The target was a COMM domain-containing protein from Cucujiformia.

Target sequence: MSDNIQWITLNNRLQQGIKFINDLNNKKYQLLLTHIITSETNEYFTDIELRKLEETLKLTPNDLQLLLQSLGYIYKQSSKVILKPTELQKQLETHLGLEQEKAEIFVKEWTLEAKKDLGNFEDRTRLDKVSWELDLQVGSDIGCQLVIPSAKIQLDLAKVNGTNLKENAILEMGEDELQQLYNTLEVIQLRLDNISKN

Starting binder sequence: SNRFIQELRKGIKYLRKLIKESDDEDEKKLLQAMIDLAEDIIKLLKAGLSPENVKEAKKYAAELKKKIRIYYRLFS

Modelled complex:
Amino acid sequence: MSDNIQWITLNNRLQQGIKFINDLNNKKYQLLLTHIITSETNEYFTDIELRKLEETLKLTPNDLQLLLQSLGYIYKQSSKVILKPTELQKQLETHLGLEQEKAEIFVKEWTLEAKKDLGNFEDRTRLDKVSWELDLQVGSDIGCQLVIPSAKIQLDLAKVNGTNLKENAILEMGEDELQQLYNTLEVIQLRLDNISKN
Amino acid sequence: SNRFIQELRKGIKYLRKLIKESDDEDEKKLLQAMIDLAEDIIKLLKAGLSPENVKEAKKYAAELKKKIRIYYRLFS
């Protein structure tokens, strides 16, 4: 059913990182994964925590860094794509070579984070909607009177019609109507990014 | 282009169909939020692409994409 779209490139560094991940005790793996998922920084751990992990996991600093970067990279890339939990697990096992229990734990935590995001989204969306409406009332009608710059941007958008072949291919690749909507949004963002650069 | 607006309206129609078929309140709330975002993107595309409208349209598109990903993880 789903496209077997490669959302991640398996290079030698990632292969070695996955080897370290597979060698982890499952409880330690789950703790590391949970911390990486909830971390707001790319470093994930303090210097003190890293030294403790090196001792506990019996890894050199370089090997620990590769392990953490690999796990964080896999999570980051998987969070950017449309995949069902069962398909993600299959791809983790067959394309990346993650052990079955590691993949099951990954998908469980990955799905749980989406459930947490769903709860935060409901509260945040209602607050954001109210805040946005209030900002519009306070921001006043001045913002609504910037029509002239919009006309210039519309003309620039028309000039790029000749490059629409890539955009049309993206729009036609969706397997279902929801995937098609997602692909449309990808194309819209690409078009808007071009306008912002110019 | 009107093509983006047409595709967004097609998506909204499908999202409304999913709401009618759903008996899960969390699913319906997520789907409605997705519709609201898509309608806001349409309004911005129709209003013209001033720098502020481009910034807001990019924000709403990113939020809608995130909600679609969440939907696939939880309800598909």

All structures and binding effects described here were predicted by computer rather than measured.

The first candidate replaced K with F at position 65, in the binder's third helix. It seemed from the prediction that this variant bound less strongly than the starting design, which served as the reference. K65 had lain against target Y182, L185, E186 and Q189, forming a salt bridge with E186 and a hydrogen bond with Q189. The ring touched the same residues but could make neither polar bond. The binder also shifted, and its K58 lost a backbone hydrogen bond to target Q189. The site probably needed lysine's charged tip as well as its hydrocarbon stem.

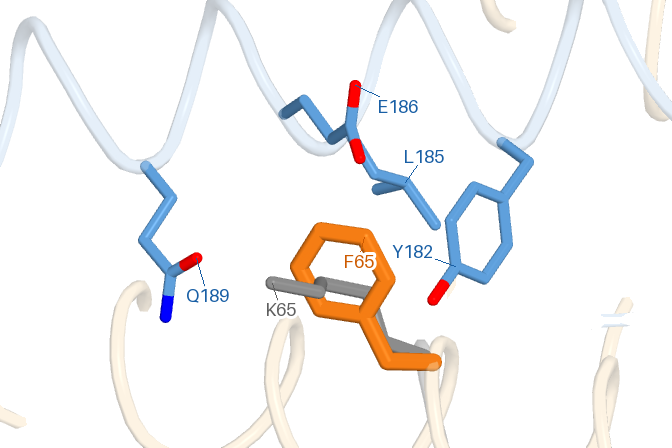
K to F at position 65, with the old side chain in gray, the new one in orange and target Y182, L185, E186 and Q189 in blue. The close-ups each come from a single predicted structure, whose polar contacts are dashed; only those that persist from model to model count as bonds in the text.

Y to H at position 71, further along that helix, was predicted to be affinity-neutral. Both rings rested on target L178, so the smaller, more polar histidine apparently covered enough of it. Elsewhere, the binder's I68 lost touch with target I82 while its R69 reached that residue. The reference kept tyrosine.

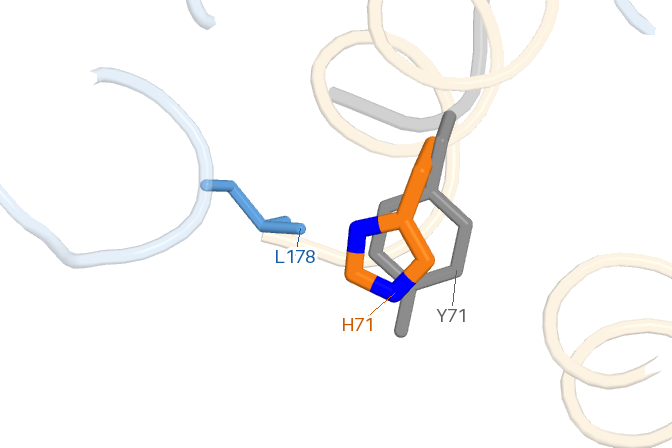
Y to H at position 71, beside target L178.

With A to P at position 57, also in the third helix, the modelled interaction was severely undermined. Alanine had only grazed target L192, and the variant could not be placed reliably on the target. Proline lacks a backbone amide hydrogen and tends to kink helices, so it probably distorted the one carrying most of the interface.

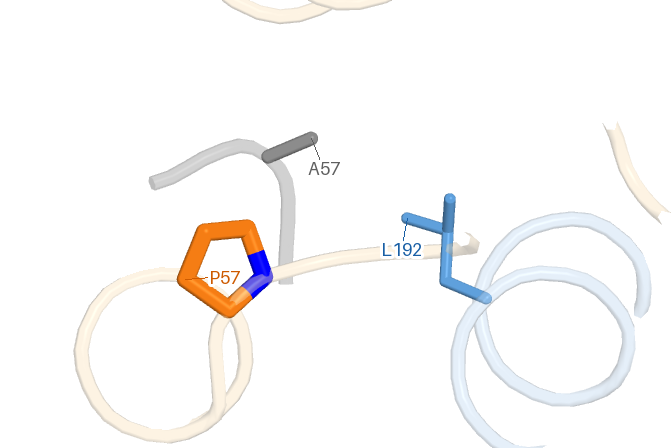
A to P at position 57, overlaid on the earlier pose near target L192.

The binder bearing L to S at position 74, near the end of the third helix, was expected to hold the target less well than the reference. Leucine had nestled against target A114, K115 and L118. Serine merely brushed the first two, and the binder moved. A short polar side chain seemed unable to cover this largely nonpolar patch.

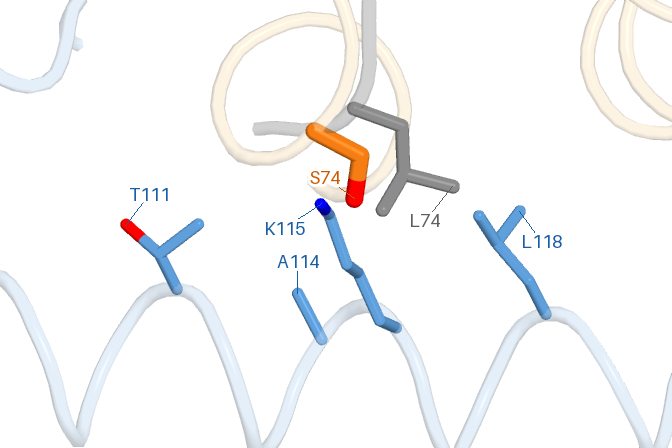
L to S at position 74, with target T111, A114, K115 and L118.

The variant with F to L at position 4, in the first helix, appeared in the model to bind about as strongly as the reference. Like phenylalanine, leucine lay against target V187, I188 and R191, suggesting that hydrophobic bulk sufficed without an aromatic ring. The replacement was not retained.

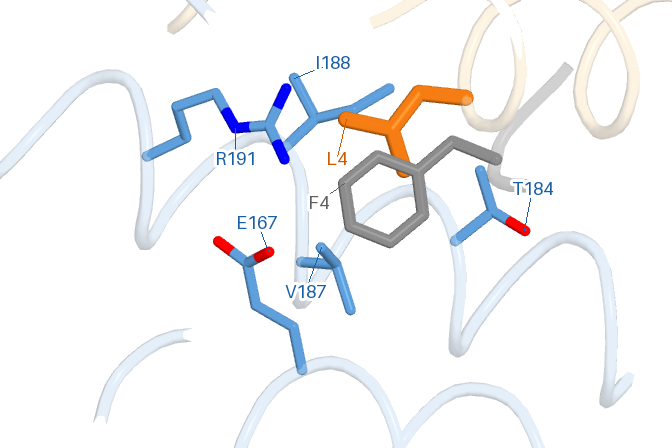
F to L at position 4, with target T184, V187, I188 and R191.

S to A at position 50, in the loop before the third helix, was computed to have little effect on affinity. Neither residue made lasting contact with the target, so the lost hydroxyl had no partner there to give up. Serine stayed.

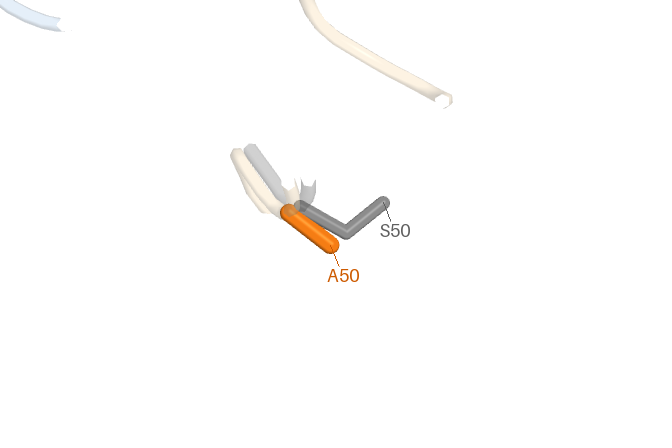
S to A at position 50, with no target residue close enough to be drawn.

R to K at position 3, in the first helix, left the predicted interaction essentially undisturbed. Arginine had hydrogen-bonded to target N168 and leaned on L171, whereas lysine found no steady partner. Those contacts at the binder's tip presumably contributed little, and the reference remained unchanged.

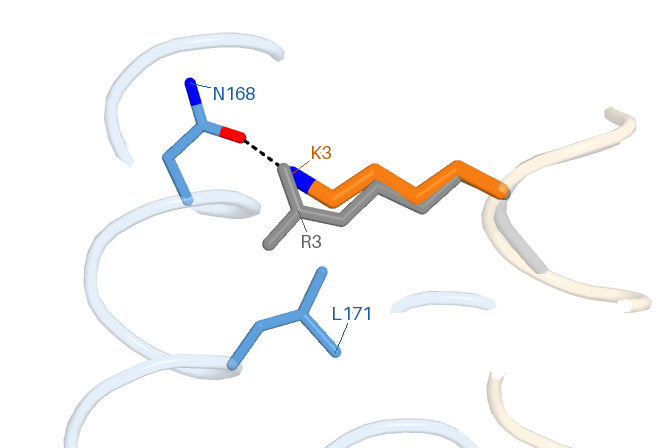
R to K at position 3, near target N168 and L171.

The binder carrying Y to F at position 72, in the third helix, was predicted to grip the target better than the reference. Tyrosine had sat against target I82 and L178 and hydrogen-bonded to D176. Phenylalanine gave up that bond, kept both hydrophobic contacts and added one with target K84 as the binder shifted. Without its hydroxyl, the ring may have settled more comfortably among these side chains. This candidate became the reference.

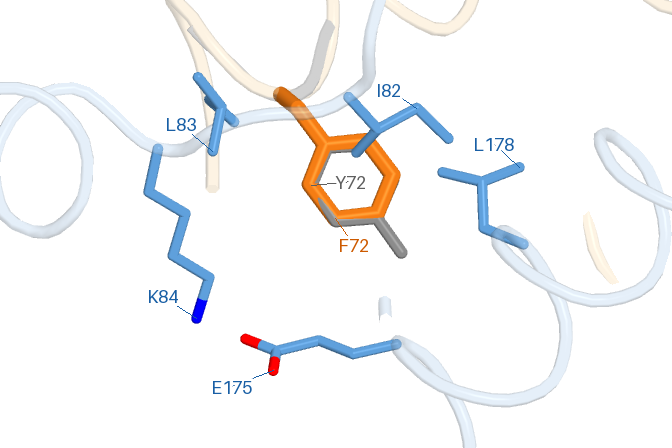
Y to F at position 72, with target I82, L83, K84, E175 and L178.

After I to Y at position 68, in the same helix, the prediction suggested far weaker binding than for the reference. Isoleucine had fitted against target L181 and Y182, but no dependable binding mode emerged with tyrosine. The long, rigid side chain was probably too large for this central position.

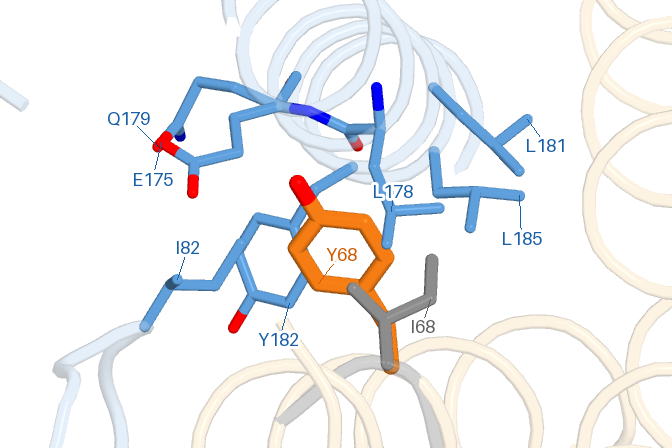
I to Y at position 68, overlaid on the earlier pose among target I82, L178, L181, Y182 and L185.

For the modelled complex, R to L at position 73, still in the third helix, was an affinity-neutral change. Arginine had hydrogen-bonded to the backbone of target S79 and lain on W110 and A114. Leucine instead met target K28, L31, L32 and F45, while the binder's D24 and D26 formed salt bridges with target K52. Because the binder had moved onto a different surface, the tie did not show that leucine suited the original site. Arginine was kept.

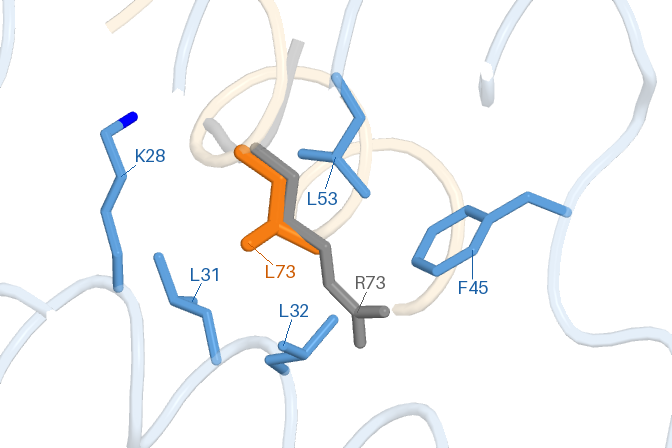
R to L at position 73, shown in the new pose with target K28, L31, L32, F45 and L53.

With K to R at position 67, in the third helix, the predicted interaction was greatly reinforced. Both residues rested on target F121, and arginine's flat guanidinium group may have lain better against that ring. However, it also sat near the like charge of target R124, and the binder's K29 lost contact with target E122, so the contacts did not account for so large a gain. The replacement joined F72 in the new reference.

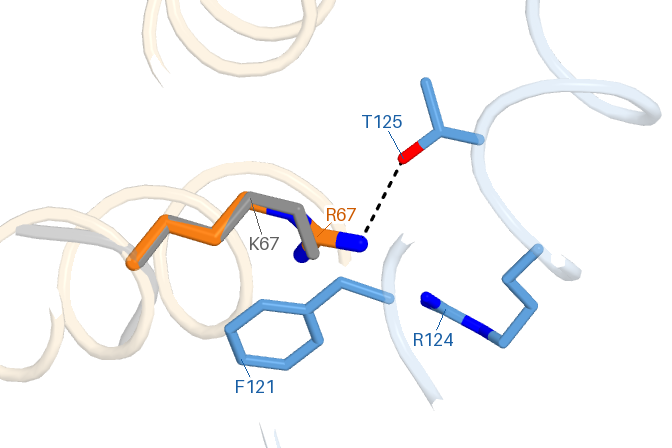
K to R at position 67, with target F121, R124 and T125.

The binder bearing F to L at position 72 was computed to adhere less well than the reference. Leucine still touched target I82 and L178, but exchanged the contact with K84 for one with E175. Since phenylalanine had outperformed both tyrosine and leucine, the site seemed to prefer a broad, wholly nonpolar ring.

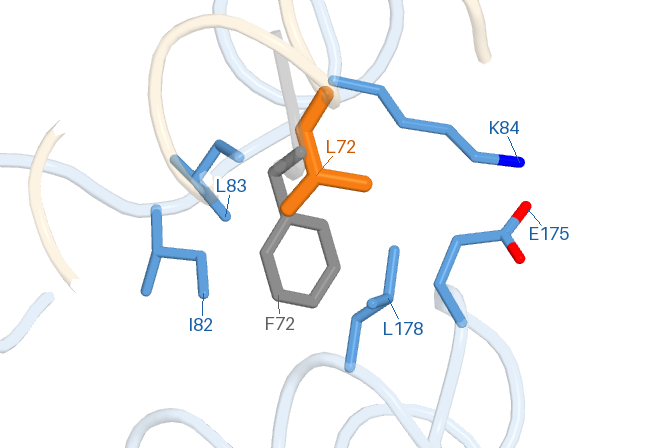
F to L at position 72, with target I82, L83, K84, E175 and L178.

The variant with Y to T at position 14, in the first helix, seemed in the model to bind more strongly than the reference. Tyrosine had lain against target G174 and E177, with a hydrogen bond to the G174 backbone. Threonine lost that bond but touched M173, E177 and L178, and the binder's neighboring L15 also reached target L178. The smaller residue may have let the helix draw closer to these hydrophobic side chains. It was carried into the reference.

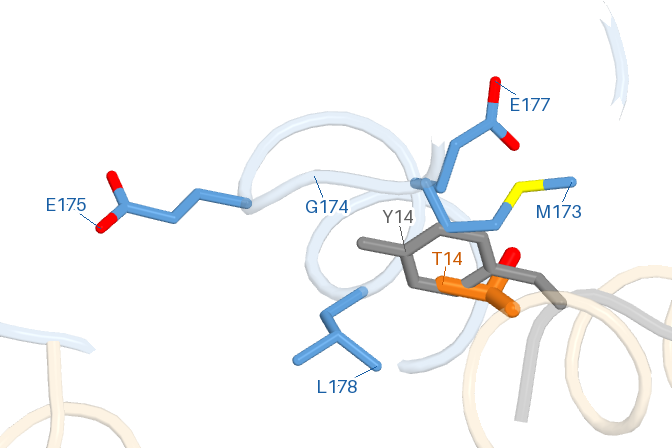
Y to T at position 14, with target M173, G174, E177 and L178.

R to A at position 69, in the third helix, was predicted to reduce affinity sharply. Arginine had stretched along target K80, V81 and Y182, hydrogen-bonding to Y182 and the S79 backbone. Alanine only skimmed V81 and I82, and the binder's K58 lost its backbone bond to target Q189. The replacement probably removed an anchor that depended on both length and hydrogen-bond donors.

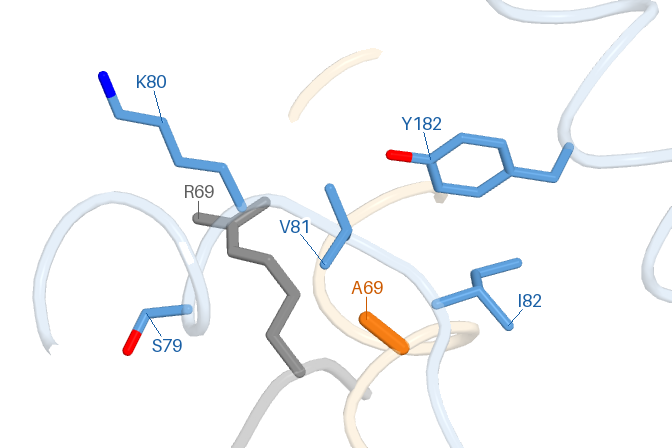
R to A at position 69, with target S79, K80, V81, I82 and Y182.

L to M at position 15, in the first helix, left the computed interaction much as it was. Methionine preserved leucine's contact with target L178 and added L181. The two hydrophobic residues apparently served equally well, and leucine was retained.

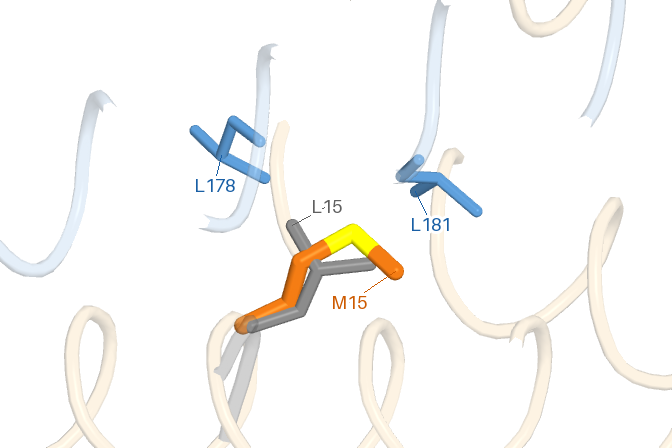
L to M at position 15, beside target L178 and L181.

The binder bearing E to R at position 39, in the second helix, was expected to hold the target about as well as the reference. Neither side chain engaged the target consistently, which likely explained why reversing the charge mattered so little. Glutamate remained.

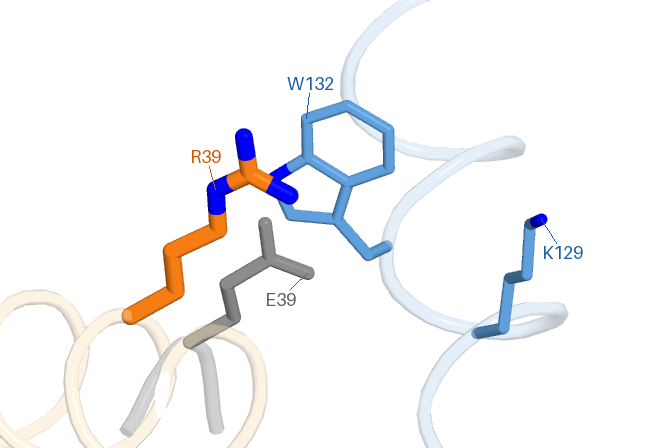
E to R at position 39, with target K129 and W132.

The best design therefore combined Y to F at position 72, K to R at position 67 and Y to T at position 14. Its interface was modelled with confidence, and it was predicted to bind far better than the starting design.

Final binder sequence: SNRFIQELRKGIKTLRKLIKESDDEDEKKLLQAMIDLAEDIIKLLKAGLSPENVKEAKKYAAELKKRIRIYFRLFS

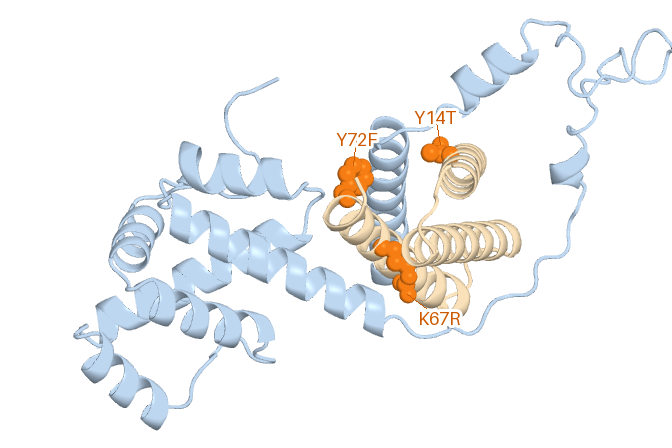
The final complex, with the target in pale blue, the binder in pale orange and the replaced side chains as orange spheres.

For this target, the predictions favored an unbroken third helix combining close hydrophobic fit with long, basic side chains. Its hydrophobic positions suited a compact isoleucine at 68 against target L181 and Y182, phenylalanine at 72 against I82 and L178, and leucine at 74 against A114 and L118. Its basic positions suited lysine at 65 for target E186 and Q189, arginine at 67 beside F121, and arginine at 69 for S79 and Y182. In the first helix, threonine was preferred to tyrosine at 14, while positions 4 and 15 accepted either hydrophobic residue tried.

The predictions argued against proline within the third helix, a bulky ring at 68, loss of the charged tip at 65, and short side chains at 69 or 74. They rewarded good fit over the mere addition of contacts, and showed no gain from the replacements at positions facing away from the interface or lying at its edge, such as 3, 39 and 50.